The surface this binder covers on its target, a DUF6916 domain-containing protein from an unclassified Caulobacter, has two parts. One is a short helix displaying tryptophan, isoleucine and glutamate side chains. The other is a patch of strands bearing aromatic and aliphatic residues, close to the end of the chain.

The target: MTLELTADLFDGHVGQTFRVGGVDLTLVLTAVERRAMQAWEAEITSRPPFTLMFRGPADAILPEGLRTLEAEGGPAYDLYIIPTHTPSTAHQNYQAVFN

The starting binder, a nanobody: QVQLVESGGGLVQAGGSLRLSCAASGRTISNYYVGWFRQAPGKERDIVAAIGDDGSKTYYADSVKGRFTISRDNAKNTVYLQMNSLKPEDTAVYYCNANPVYSPGGPGYSSWGQGTQVTVSS

Residues are numbered sequentially along each chain, not by an antibody scheme. At the outset, binder residues Y33, F37, I47, A50 and Y59 gather around the target's W40, and binder K57 lies against target I44. From the CDR3 loop, Y102 reaches target F98, while P107 meets target Y80 and I82. Every structure and change in binding described here is computed, not measured.

Due to Y33P and G52D, the predicted interaction is undermined. The binder's Y33, in CDR1, originally touches target W40, I44 and T45 and hydrogen-bonds to E41. Proline has neither the aromatic ring nor the hydroxyl, a plausible cost, but the mutant cannot be placed reliably. The starting design stays.

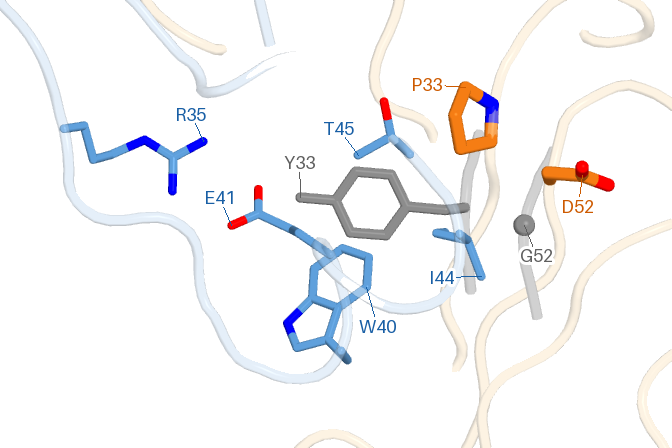
Y33P and G52D near target W40, E41 and I44, with old side chains gray, new ones orange and target residues blue. The close-ups each come from a single predicted structure, whose polar contacts are dashed; only those that persist from model to model count as bonds in the text.

With Y33F, N99T and S103N, the binder is expected to bind more tightly. F33 gives up the bond to target E41 but still meets W40 and I44. The binder's T99 rests against the target's own N99. Binder N103 nestles among target L79, Y80 and F98 and hydrogen-bonds to the Y80 backbone. Elsewhere, binder R27 and G108 gain bonds to target Y80 and N99, respectively. All three edits carry forward as the best design so far.

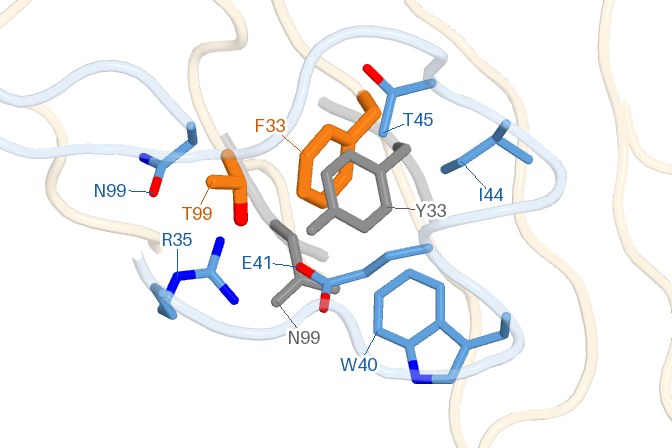
Y33F and N99T beside target W40, E41, I44 and N99.

The binder with Y59L and N103K is predicted to underperform the best design so far by a wide margin. No dependable pose emerges. Leucine removes the ring that lies against target W40 and E43, and lysine brings a charge to a largely nonpolar patch, so either could be responsible.

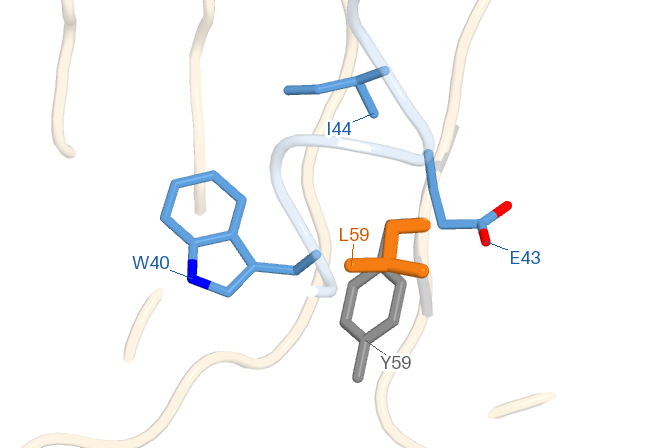
Y59L laid onto the earlier pose, with target W40, E43 and I44.

For V101L and P107L, the computed call is worse. L101 keeps its backbone bond to target R47 but loses the one to N99, and L107 abandons proline's contact with target Y80. Binder P100 and G108 also let go of target N99, suggesting that the loop has shifted.

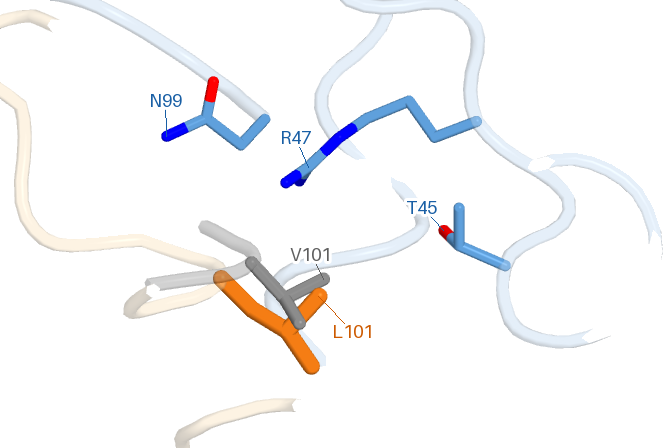
V101L with target T45, R47 and N99.

Once F33H, A50G and T99V are in the sequence, predicted affinity is much lower. Binder F33 and A50 both touch target W40 and I44. A more polar ring and a missing methyl group could weaken that hydrophobic cluster, though the mutant's placement is too uncertain to tell.

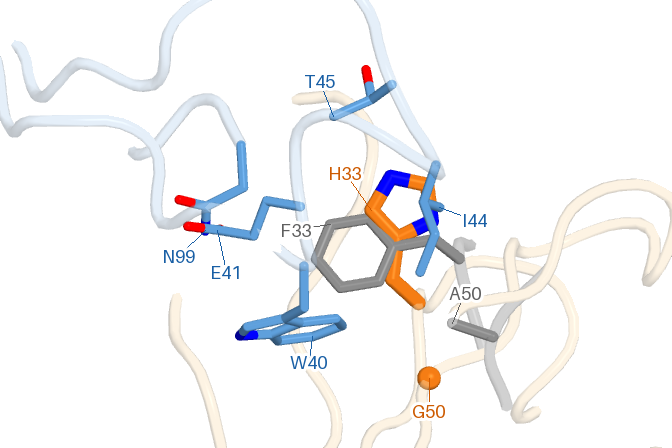
F33H and A50G near target W40 and I44.

With N103L, G106Q and Y109S, modelled affinity falls. Leucine has no side-chain amide to bond with the target's Y80 backbone, and it leaves the strand patch. S109 loses tyrosine's contact with target I82, while Q106, like the glycine before it, only grazes target Y80.

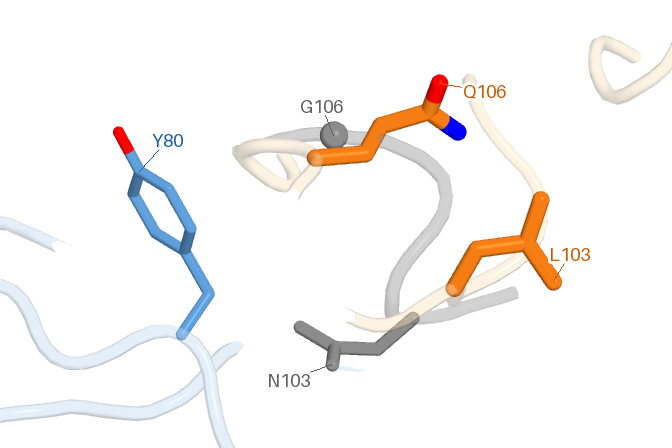
N103L and G106Q near target Y80, with the old binder laid onto the new pose.

Due to F33S, N103T and Y109F, the modelled interaction is weakened. The small S33 no longer reaches target W40 and only brushes I44. T103 and F109 both disengage from the strands, so the mutant appears to loosen on both parts of the surface.

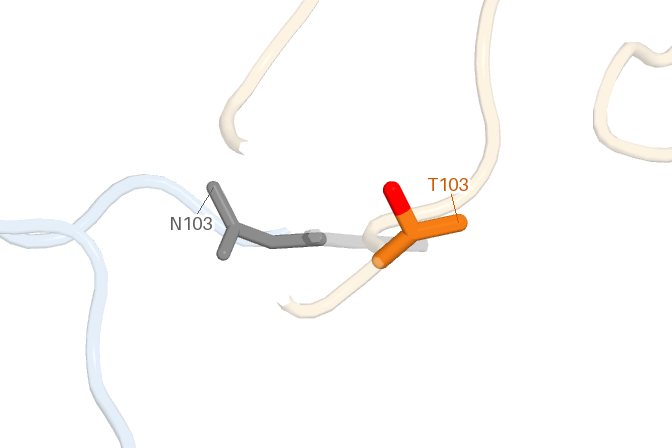
N103T, with the old binder laid onto the new pose and no target residue near enough to draw.

With G52F and G106I, the binder is expected to bind far less tightly. These glycines sit just within reach of target I44 and Y80, respectively. Large hydrophobic replacements may crowd the interface or distort the loops, but there is no trustworthy pose to check.

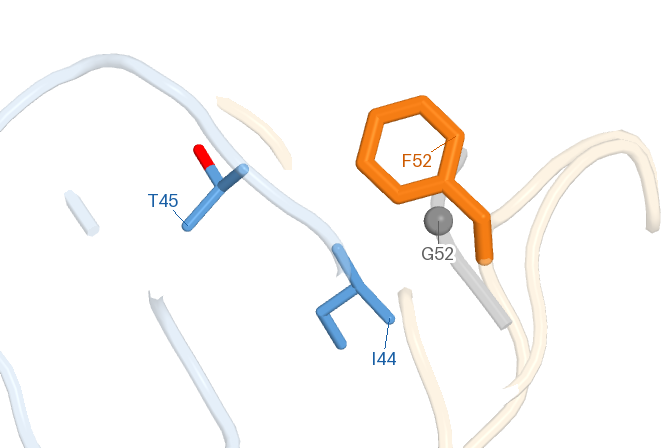
G52F beside target I44 and T45.

The binder with Y59V and G108K falls far short of the best design so far in predicted binding. Its position on the target is unresolved. Valine probably covers target W40 less well than tyrosine does, and lysine may disturb the backbone shape that lets binder G108 bond to target N99.

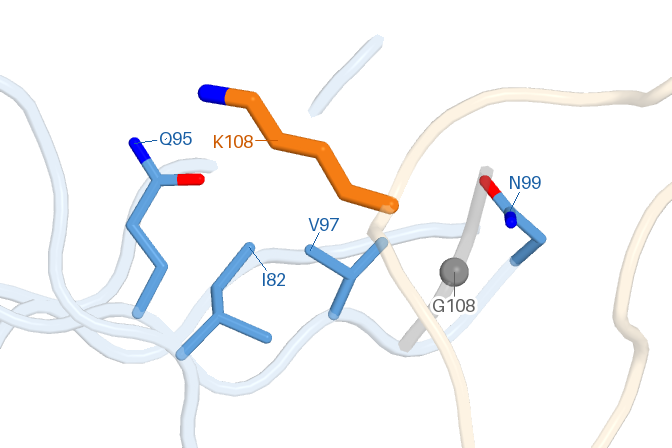
G108K laid onto the earlier pose, with target I82, V97 and N99.

For F33D and N103T, the predicted verdict is worse. D33 still touches target I44 but loses W40, and it puts a negative charge near the helix's glutamates. T103 again fails to hold the strands, and binder T99 and P100 lose their contacts with target N99.

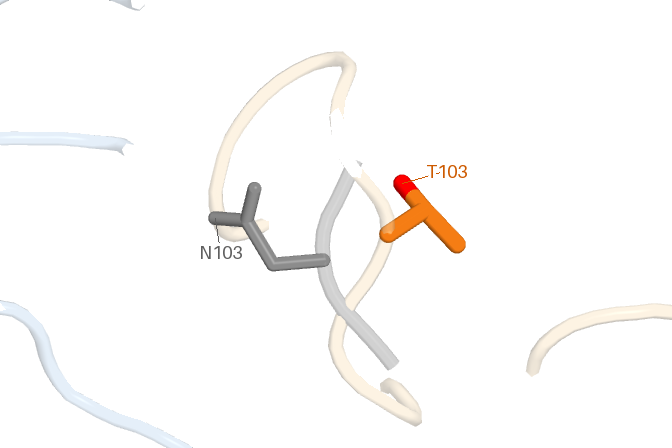
N103T, with the old binder overlaid on the new pose and no target residue in drawing range.

Once V101S, N103I and Y109V are in place, affinity is expected to be lower. S101 preserves the bonds to target R47 and N99, which run through its backbone. I103 and V109, however, lose their hold on the strands, making them the likelier causes.

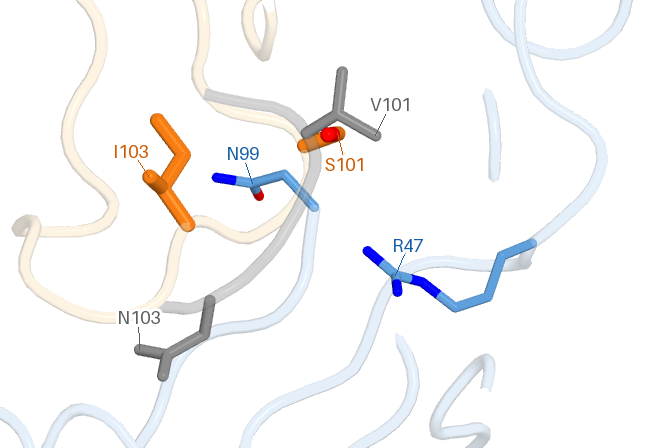
N103I and V101S with target R47 and N99, the old binder laid onto the new pose.

With F33Y and N103S, predicted affinity stays about where it was. Y33 regains the hydrogen bond to target E41, while S103 retains only target F98 from asparagine's contacts. This mutant differs from the start by N99T alone, which suggests that the threonine supplies much of the earlier gain. The two reversions are not kept.

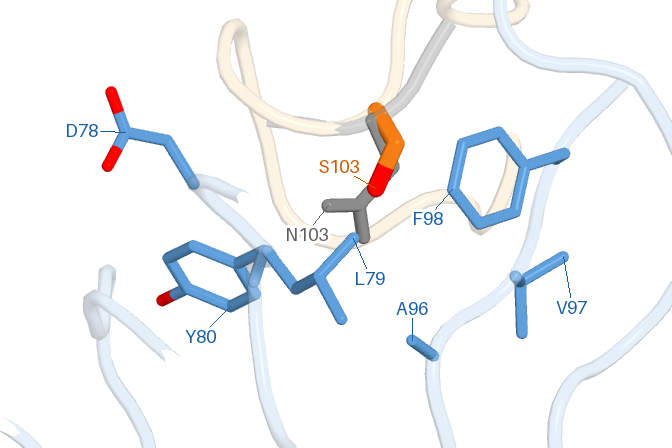
N103S among target L79, Y80, V97 and F98.

Under F33Y and G52N, the computed interaction is essentially undisturbed. Y33 again bonds to target E41, and N52 makes fuller contact with target I44 than glycine does. Position 52 can evidently accept a modest side chain, but added contacts need not bring a gain. The best design so far is unchanged.

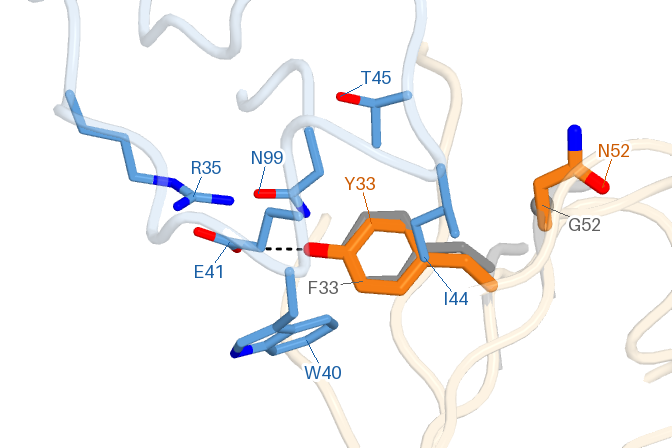
F33Y and G52N near target W40, E41 and I44.

With Y102G and G105H, the binder is expected to bind more tightly. Y102 only skims target R47, whereas G102 forms a backbone-to-backbone hydrogen bond with target N99. Glycine's flexibility may let the loop settle closer. H105, like G105, makes no lasting contact, so its share is unclear. Both edits carry forward.

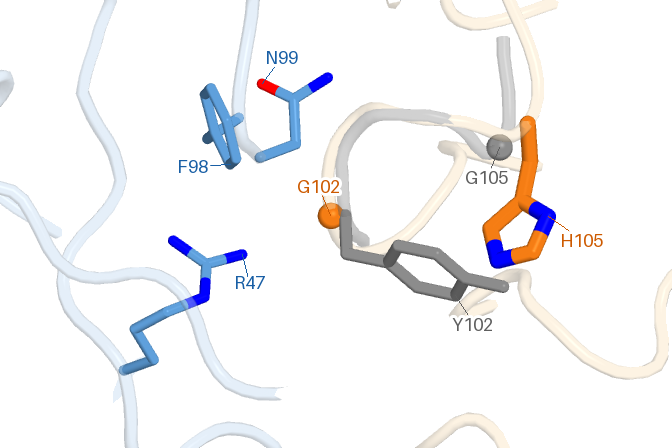
Y102G and G105H with target R47, F98 and N99.

The binder with F33L and P107Y is predicted to trail the best design so far by a long way. L33 still meets target W40 and I44, and Y107 adds target F98 to proline's contact with Y80. Binder A50 loses target I44, but the contacts hardly explain so large a drop.

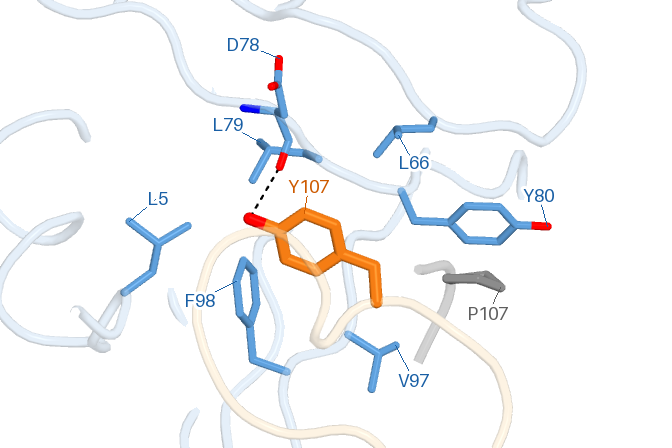
P107Y near target Y80 and F98, with the old binder laid onto the new pose.

For Y59H and P100G, the computed call is far better. H59 keeps a flat ring against target W40 and adds a hydrogen bond to E43, whose carboxylate suits a histidine donor. G100 bonds through its backbone to target N99, which proline was only brushing. Binder K57 also gains a bond to the target's T45 backbone, although binder T99 parts from target N99. Neither edit is tested alone, and both carry forward.

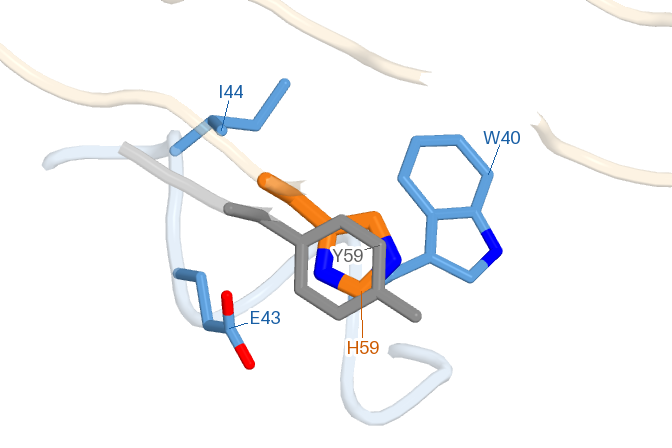
Y59H beside target W40, E43 and I44.

Once G106S and G108D are in the sequence, modelled affinity is much lower, and no convincing pose remains. Binder G106 lies at the edge of target Y80, and G108 bonds to target N99. This stretch may need backbone angles that only glycine adopts easily.

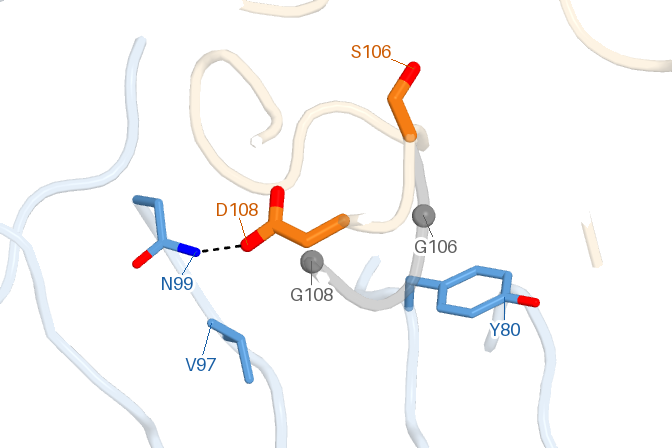
G108D and G106S near target Y80, V97 and N99.

With F33I and Y109G, predicted affinity falls. Binder F33 by now touches target I44, T45 and N99, and the branched isoleucine keeps only I44. G109 loses light contacts with target E64 and I82, and the bond from binder K57 to target T45 disappears.

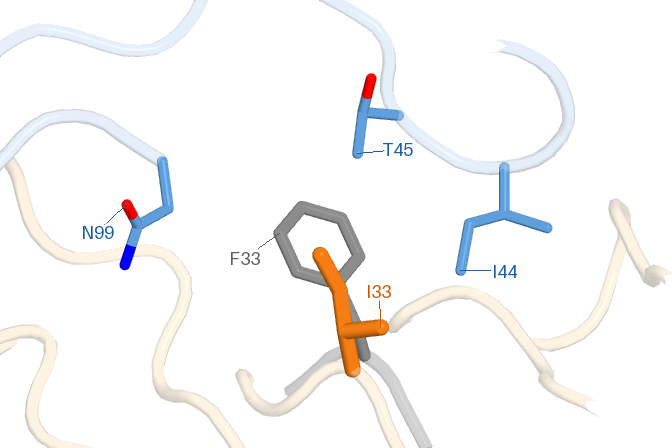
F33I with target I44, T45 and N99.

Due to R27I, G102I and G106P, the predicted interaction is severely undermined. The replaced residues touch the target only lightly, and the mutant has no reliable placement. Swapping glycines for isoleucine and proline may keep CDR3 from taking its bound shape.

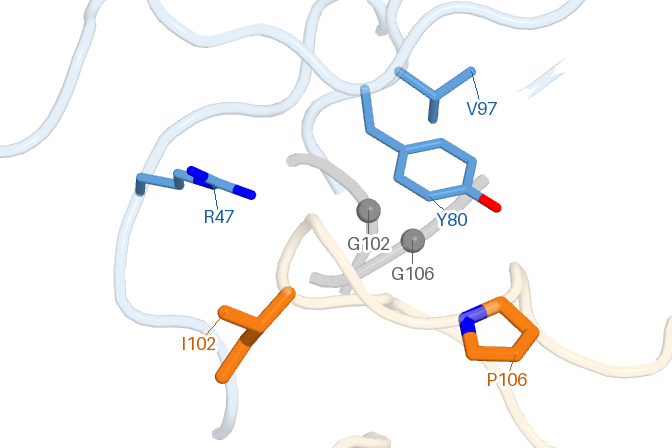
G102I and G106P laid onto the earlier pose, with target R47, Y80 and V97.

The best design overall carries Y33F, Y59H, N99T, P100G, Y102G, S103N and G105H. Its interface is modelled with confidence, and it is predicted to bind far better than the start.

Its sequence: QVQLVESGGGLVQAGGSLRLSCAASGRTISNYFVGWFRQAPGKERDIVAAIGDDGSKTHYADSVKGRFTISRDNAKNTVYLQMNSLKPEDTAVYYCNATGVGNPHGPGYSSWGQGTQVTVSS

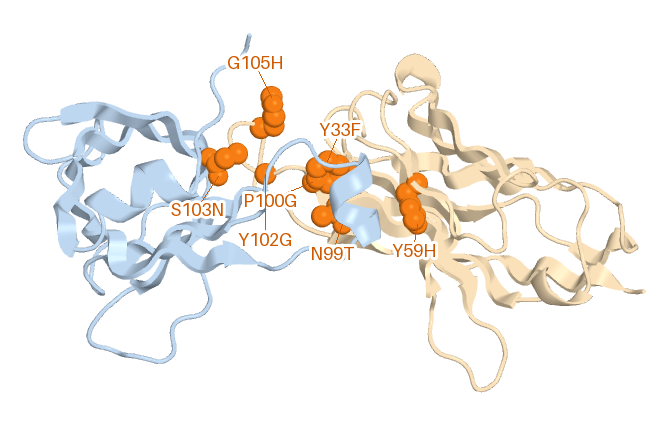
The final complex, with the target pale blue, the binder pale orange and side chains that differ from the start as orange spheres.

At the target's helix, the predictions favor nonpolar cover for W40 and I44, supplied by binder F37, I47, A50 and a phenylalanine or tyrosine at 33. They favor a ring at binder position 59, with histidine able to bond to target E43, alongside binder K57 reaching the target's T45 backbone.

At the strands and chain end, they favor threonine at binder position 99 and a CDR3 whose backbone bonds to target N99 through G100, V101 and G108, with glycine at 102 and P107 against target Y80. Binder position 103 suits asparagine, which bonds to the backbone of target Y80 and V97, though serine is tolerated in one mutant.

The predictions disfavor aliphatic replacements at binder positions 33 and 59, small or charged residues at 33, hydrophobic or beta-branched ones at 103, and the loss of G106, P107, G108 or Y109. Because those edits come in combinations, the recurring patterns deserve more trust than any single substitution.